The starting design is a 65-residue helical minibinder that lays its first helix across a largely hydrophobic patch of its target, peptidyl-prolyl cis-trans isomerase H from Neurospora crassa. All structures here are computed, and every effect on binding is inferred from those models rather than measured.

Target sequence: MAPTVLPASGNPLVFFDITLGGEPLGRITFELFKDVVPRTAENFRQFCTGESKNNLGRPQGYKGSKFHRIIPNFMCQGGDFLNGDGTGSTCIYGTKSFADENFLLKHDTPGLLSMANAGPNTNGSQFFITTVPTPFLDGKHVVFGKVVDGMDVVKKMENTKTGYRGKDVPNLDVVIAQCGEM

Starting design: DDDDEALEEFFASYSDEQLREAVKRVKAAMRAIEKEGVNSKERRDLYRQLEKILRALRKLLRRRR

A model of the two together, with the target as the first chain:
């Protein structure tokens, strides 16, 4: 079970229940750094809860989406619930993307949540989980959370085989089967 | 190694300035490991990954010129 108590900061806790090829791998629990990056944290939180609505007024978010790019000794990337291949992104703010909120937090440990992007001020729904320190990403990607439980699940995801369906695409789907706020 | 192409794709949206800064930071991380020694599997694997990342960043810089 992920931590049962909110962090002292009052930051939200969210979770992913992960499957690999349909088989359960376990739960990852994250703290979202609402105290440092409230807009970035809220965007991710709403995609975990399904509070965000698409243009048809229907819930949208990470449930049922997959990690489409996994690079061992670097990171696991997901959050494209629109296209599932890294080409789709959206955010909760009524625009296609939102600004880089700040770069106060650094990529100095494994197990950090950070925003994927397509250049400055292009944050959307895509994110990655680091599996090593990645200081070469500082100033380019907004760090907004960390794994507080389930790093073993992240390591299992990191070690999945890729290449059969395209470069760096997992051979068996790594899926967020369930997600939410704790 | 198949992850060279993945690394190039990850960094494809970086500007020239961002690529140059990333190169500096990768080199600094590699120097820090060299100073401590590559005496564990974990440190050796990270060092090799940093070499791959450095190669990908430099390749992107060359293609833009």
């Amino acid at each position: 079970m992920a931590p049962t108590v909110l962090p002292a900061s009052g930051n939200p806790l969210v979770f992913f229940d992960i499957t690999l090829g349909g088989e359960p791998l376990g739960r990852i629990t994250f703290e979202l750094f609402k105290d440092v990056v409230p807009r970035t944290a809220e965007n991710f939180r709403q995609f975990c809860t399904g509070e965000s609505k698409n243009n048809l007024g229907r819930p949208q978010g990470y449930k049922g989406s997959k990690f489409h790019r996994i690079i061992p000794n670097f990171m696991c990337q997901g959050g494209d619930f629109l296209n599932g291949d890294g080409t789709g992104s959206t955010c909760i703010y009524g625009t296609k993307s939102f600004a880089d909120e700040n770069f106060l937090l650094k990529h100095d440990t494994p197990g950090l949540l950070s925003m994927a992007n397509a250049g400055p001020n292009t944050n959307g729904s895509q994110f990655f989980i680091t599996t090593v320190p990645t200081p070469f990403l500082d100033g380019k990607h907004v760090v907004f959370g960390k794994v507080v439980d389930g790093m073993d699940v992240v390591k299992k995801m990191e070690n999945t085989k890729t290449g059969y369906r395209g470069k760096d695409v997992p051979n068996l789907d790594v899926v967020i089967a369930q997600c939410g706020e704790m | 190694d198949d992850d060279d192409e993945a690394l190039e794709e990850f960094f494809a949206s970086y500007s020239d300035e961002q690529l140059r800064e990333a190169v500096k930071r990768v080199k600094a991380a590699m120097r820090a490991i060299e100073k401590e020694g590559v005496n564990s599997k974990e440190r050796r694997d990270l060092y090799r990954q940093l070499e791959k990342i450095l190669r990908a960043l430099r390749k992107l810089l060359r293609r833009r010129r």

The binder's first helix brings Leu7, Phe10 and Phe11 against the target's Phe74 and its neighbors, and the following loop sets Tyr14 beside target His141. The second and third helices gather around target Phe136. Each candidate makes one change to the working design, the best binder up to that point.

Q: Binder Glu9 forms a salt bridge with target Arg69. What comes of changing glutamate 9 to aspartate?

A: The change is predicted to be tolerated, with no clear gain, so it is not kept. Aspartate has the same charge but is shorter and only grazes Arg69, which suggests the bridge contributes little.

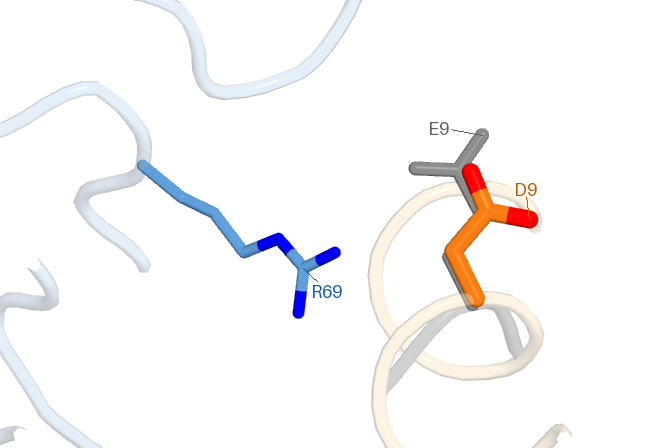
Glutamate 9 to aspartate beside target Arg69, with the old side chain in gray, the new one in orange and target residues in blue. Here and below, any dashes link polar atoms that lie close in one sampled model; some don't hold up in repeat predictions, and the text doesn't count them.

Q: In the binder's third helix, Ile53 rests against target Phe136. How does isoleucine 53 to phenylalanine fare?

A: It is predicted to diminish binding sharply. The ring touches both Phe74 and Phe136 of the target, and binder Gln49 gains a hydrogen bond to the backbone of target Asn73. However, the binder loses contact with target Ile71 and Val132, along with the Arg69 salt bridge. The extra bulk probably shifts how it sits.

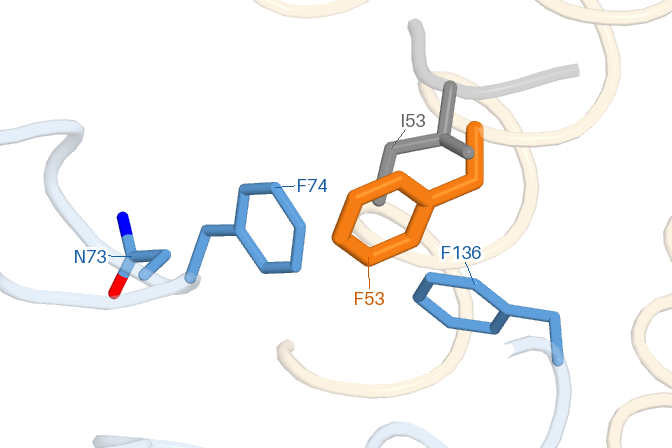
Isoleucine 53 to phenylalanine, with target Asn73, Phe74 and Phe136.

Q: Binder Phe10 fills a pocket lined by target Phe74, Met75, Phe128, Leu137 and His141. What happens with phenylalanine 10 to leucine?

A: The candidate is predicted to be highly damaging. Leucine keeps only the Phe74 contact, and binder Ala6 and Leu7 part from target Asp168 and Ile71, respectively. Though hydrophobic, leucine seems too small to fill the pocket and steady the helix.

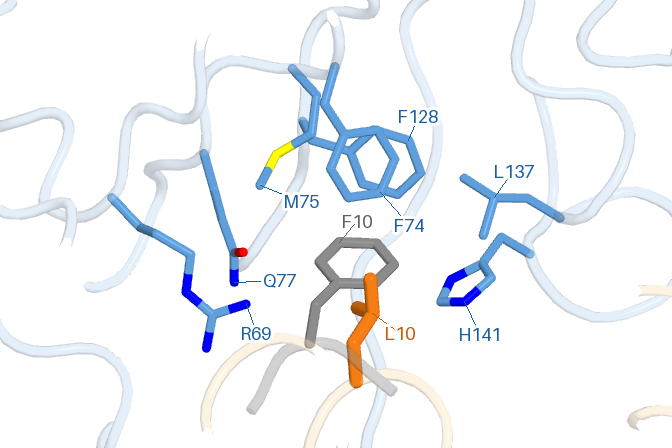
Phenylalanine 10 to leucine among target residues including Phe74, Met75, Phe128, Leu137 and His141.

Q: Ala22, in the binder's second helix, lightly brushes target Phe136. What does alanine 22 to isoleucine do?

A: A large loss of binding is predicted. Isoleucine does press against Phe136, and binder Glu21 gains a salt bridge to target Lys140. Binder Arg25 swaps its bonds to the target's Pro135 backbone and Asp138 side chain for one to the Asp138 backbone. The branched side chain may crowd a tight junction.

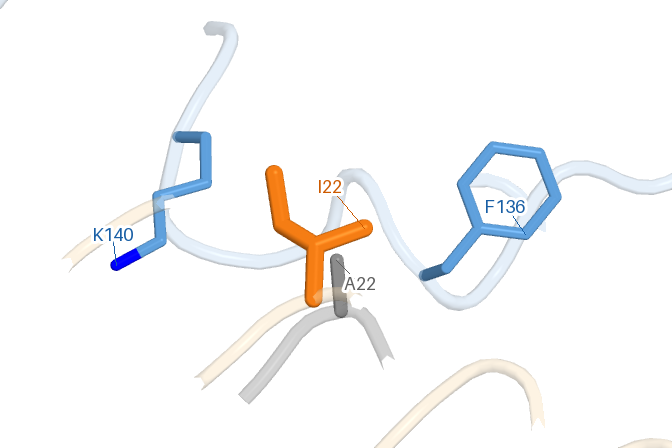
Alanine 22 to isoleucine, with target Phe136 and Lys140.

Q: The ring of binder Phe10 lies among target Phe74, Met75 and Phe128. What is the effect of phenylalanine 10 to tyrosine?

A: This is predicted to diminish binding greatly, and the model cannot place the binder reliably. With no contacts to read, one plausible explanation is that the pocket has neither room nor a partner for the added hydroxyl.

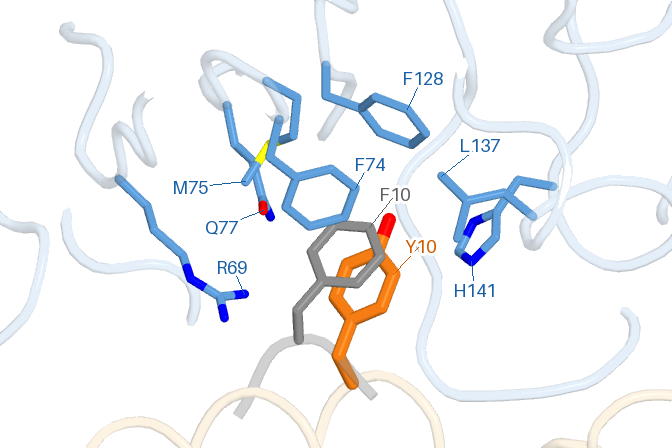
Phenylalanine 10 to tyrosine, with target residues including Phe74, Met75, Gln77 and Phe128.

Q: Binder Phe10 also reaches target Leu137 and His141. How about phenylalanine 10 to valine?

A: The change is predicted to be severely damaging, leaving no trustworthy bound arrangement. Valine is shorter still than leucine and would probably leave much of the pocket empty.

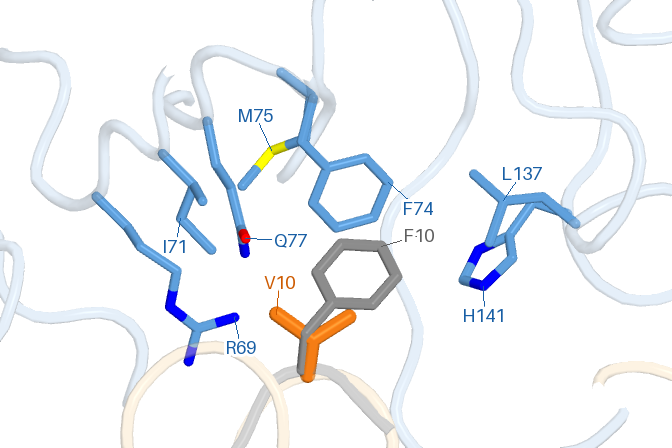
Phenylalanine 10 to valine, laid onto the earlier design's pose, with target residues including Phe74, Met75, Leu137 and His141.

Q: From the binder's first loop, Tyr14 lies against target Lys140 and His141 and hydrogen-bonds to the latter. What follows from tyrosine 14 to serine?

A: Serine is predicted to diminish binding. It still touches Lys140 but loses His141, and binder Arg25 no longer bonds to the backbone of target Pro135. A hydroxyl apparently needs the long aromatic side chain to carry it to the histidine.

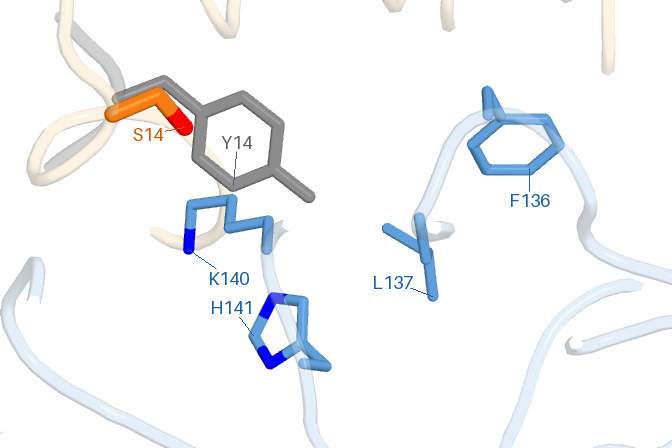
Tyrosine 14 to serine, with target Phe136, Leu137, Lys140 and His141.

Q: Binder Phe11 sits against target Phe74, Phe136 and Leu137. Where does phenylalanine 11 to glutamate lead?

A: It is predicted to be very damaging, and the binder's placement becomes uncertain. Losing the broad ring likely removes important packing, and burying a charge among nonpolar side chains would add to the cost.

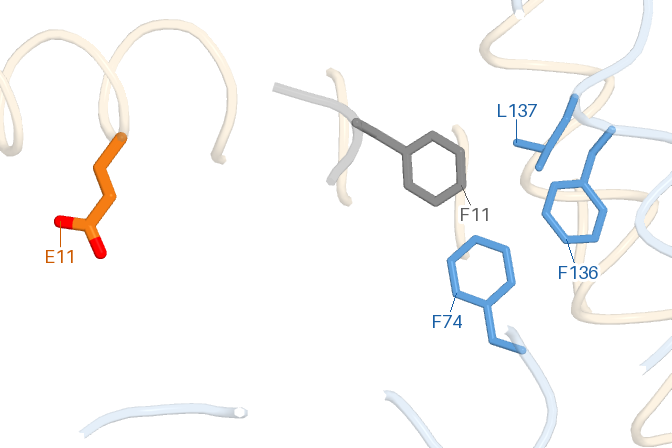
Phenylalanine 11 to glutamate, laid onto the earlier design's pose, with target Phe74, Phe136 and Leu137.

Q: Ser13, in the binder's first loop, touches target Ala118. What results from serine 13 to lysine?

A: Predicted binding falls steeply. Lysine still touches Ala118, and binder Glu5 even gains a salt bridge with target Lys167, so the contacts do not explain the loss. A long, charged side chain may fit poorly so near the target's loop.

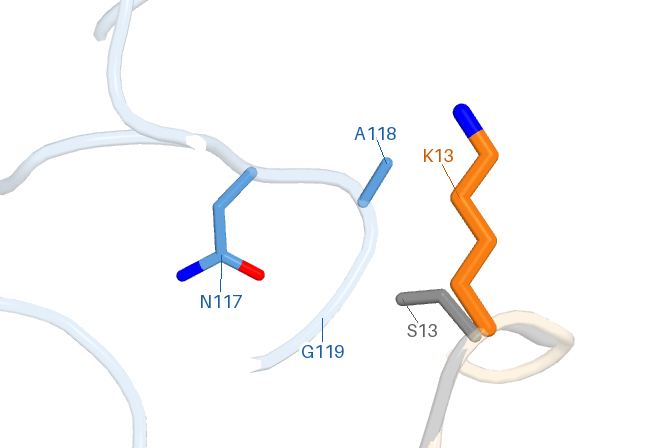
Serine 13 to lysine, with target Asn117, Ala118 and Gly119.

Q: Gln18, in the binder's second helix, leans on target Lys140. How does glutamine 18 to arginine turn out?

A: Arginine is predicted to diminish binding. It keeps the Lys140 contact and reaches target Pro120, while binder Glu21 also comes against Lys140. Placing one positive charge beside another may outweigh the added packing.

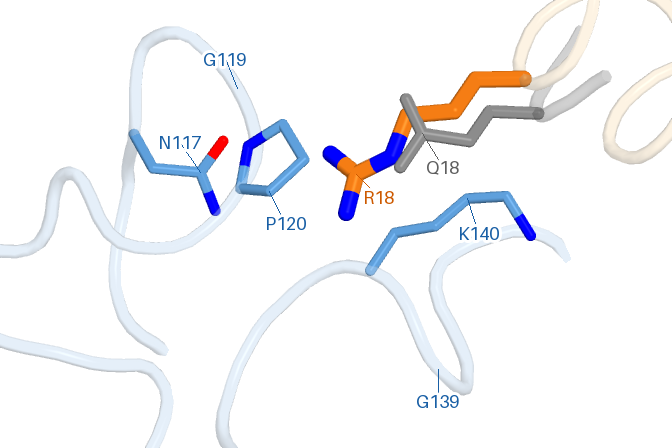
Glutamine 18 to arginine, with target residues including Pro120 and Lys140.

Q: In the binder's first helix, Leu7 meets target Ile71 and Phe74. What does leucine 7 to tyrosine bring?

A: This candidate is predicted to be strongly damaging. Tyrosine touches the same residues, while binder Arg25 loses its hydrogen bond to the backbone of target Pro135. That hardly accounts for so large an effect, though the bigger ring could be nudging the binder out of position.

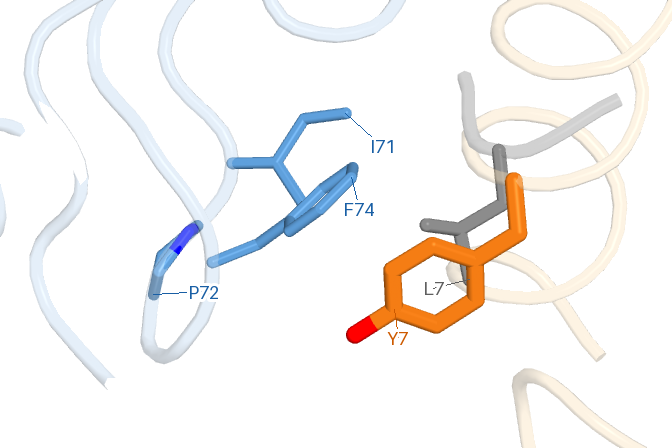
Leucine 7 to tyrosine, with target Ile71, Pro72 and Phe74.

Q: The neighbors of binder Phe11, target Phe74, Phe136 and Leu137, are all nonpolar. What happens with phenylalanine 11 to leucine?

A: Leucine is predicted to diminish binding drastically, and no dependable complex emerges. Taken with the glutamate result, this suggests that the site needs the size and flat shape of the ring as well as its hydrophobicity.

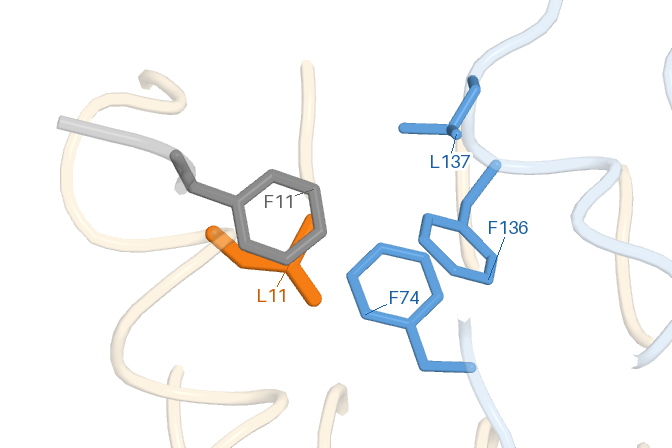
Phenylalanine 11 to leucine, with target Phe74, Phe136 and Leu137.

Q: Binder Phe10 presents its ring to target Phe74, Met75, Phe128, Leu137 and His141. What is the outcome of phenylalanine 10 to histidine?

A: The change is predicted to be deeply damaging, with the binder's position left in doubt. Histidine is aromatic but smaller and more polar. Together with leucine, tyrosine and valine, it points to a pocket closely matched to phenylalanine.

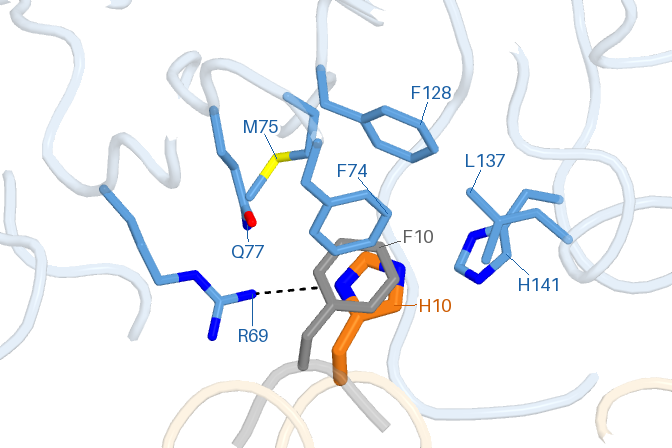
Phenylalanine 10 to histidine, with target residues including Phe74, Met75, Phe128, Leu137 and His141.

Q: Arg25, in the binder's second helix, lies over target Pro135 and Phe136, hydrogen-bonds to the Pro135 backbone and forms a salt bridge with target Asp138. What comes of arginine 25 to lysine?

A: Lysine is predicted to boost binding, and this candidate becomes the working design. It keeps the packing against Pro135 and Phe136 but makes neither polar bond, so the contacts offer no clear reason for the gain. Perhaps the slimmer side chain settles more easily against this surface.

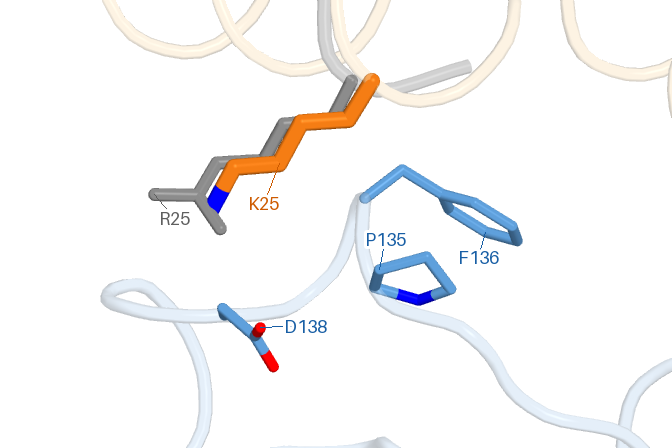
Arginine 25 to lysine, with target Pro135, Phe136 and Asp138.

Q: In the working design, now carrying Lys25, binder Glu5 touches target Lys167. How does glutamate 5 to aspartate fare?

A: It is predicted to be tolerated, but offers no advantage and is not carried forward. The shorter side chain has no lasting contact with the target, so the original one was probably incidental.

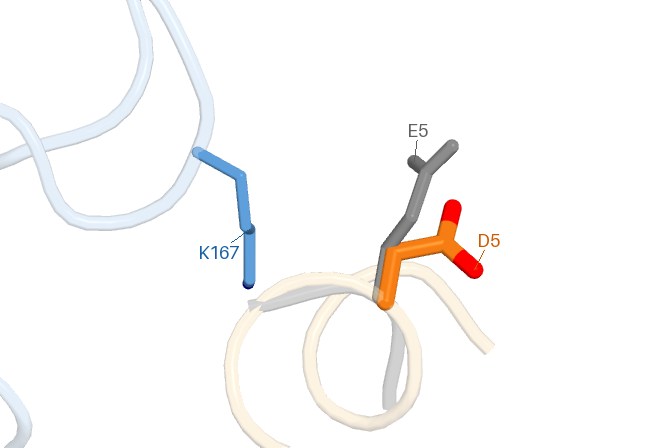
Glutamate 5 to aspartate near target Lys167.

Q: Binder Asp2 engages target Lys167 through a salt bridge and a backbone hydrogen bond. What is the effect of aspartate 2 to lysine?

A: Predicted binding is essentially unchanged, and Asp2 stays. The new lysine scarcely meets Lys167. Charge pairs at an exposed helix end compete with water, which may be why this one is dispensable.

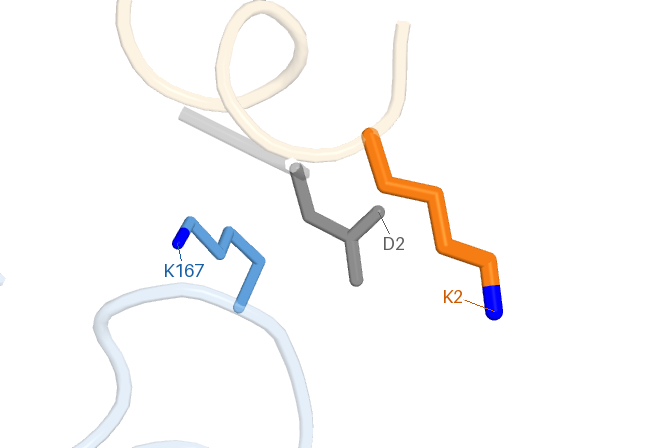
Aspartate 2 to lysine near target Lys167.

Q: Asp4, near the start of the binder's first helix, makes no consistent contact with the target. What does aspartate 4 to phenylalanine do?

A: The change is predicted to be neutral, so the working design stands. Phenylalanine finds no steady partner either, presumably because the target is out of reach.

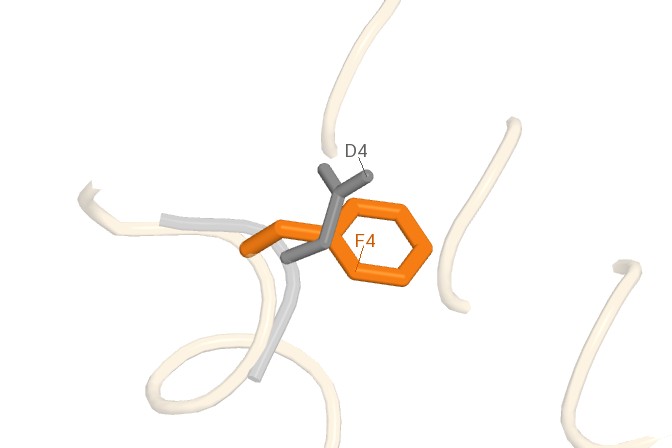
Aspartate 4 to phenylalanine, with no target residue close enough to be drawn.

Q: In the working design, binder Ala6 rests against target Ile71 and Asp168. What follows from alanine 6 to serine?

A: Serine is predicted to be advantageous and joins Lys25 in the working design. It hydrogen-bonds to Asp168 and touches target Lys167 in place of Ile71, while binder Ile53 gains contact with target Phe74. The small hydroxyl likely suits this charged loop, adding a bond with little extra bulk.

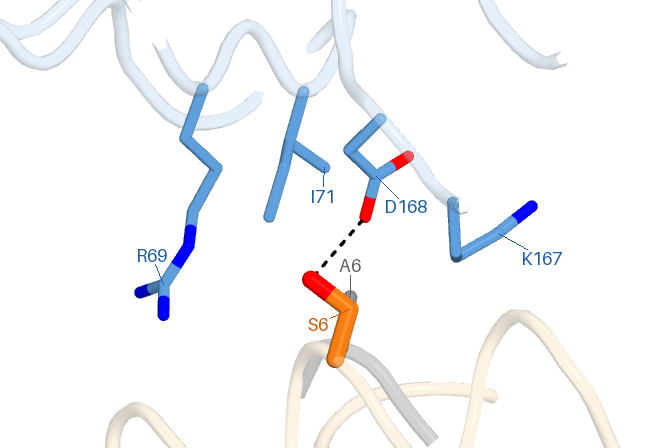
Alanine 6 to serine, with target Arg69, Ile71, Lys167 and Asp168.

The best design overall combines arginine 25 to lysine with alanine 6 to serine. Its interface is modelled with confidence, and it is predicted to bind far better than the starting design.

Final design: DDDDESLEEFFASYSDEQLREAVKKVKAAMRAIEKEGVNSKERRDLYRQLEKILRALRKLLRRRR

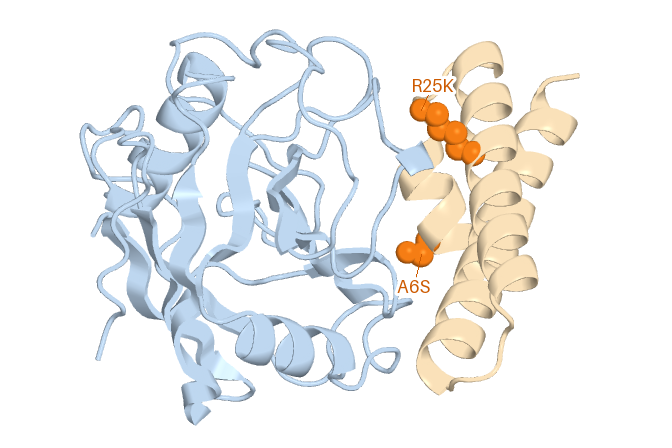
The whole final complex, with the target in pale blue, the binder in pale orange and the side chains that differ from the start as orange spheres.

For this target, the predictions favor a hydrophobic core of closely fitted shapes. Binder Phe10 fills the pocket formed by target Phe74, Met75, Phe128, Leu137 and His141, and binder Phe11 covers target Phe136 and Leu137. Every replacement tried at either position is predicted to be very costly. Beside them, binder position 14 does better with a tyrosine that reaches target His141 than with a short serine.

Around that core, the models prefer modest side chains in the binder: Leu7 and Ile53 over aromatic rings, Ala22 over isoleucine, and Ser13 over lysine. At the rim they favor serine at position 6, bonded to target Asp168, and lysine at position 25, lying over target Pro135 and Phe136. Binder positions 2, 4, 5 and 9 appear more forgiving.

The predictions argue against shrinking the central rings or making them polar, adding bulk next to them, or placing arginine at binder position 18 beside target Lys140. Throughout, a close fit in the core seems to count for more than additional contacts or exposed salt bridges.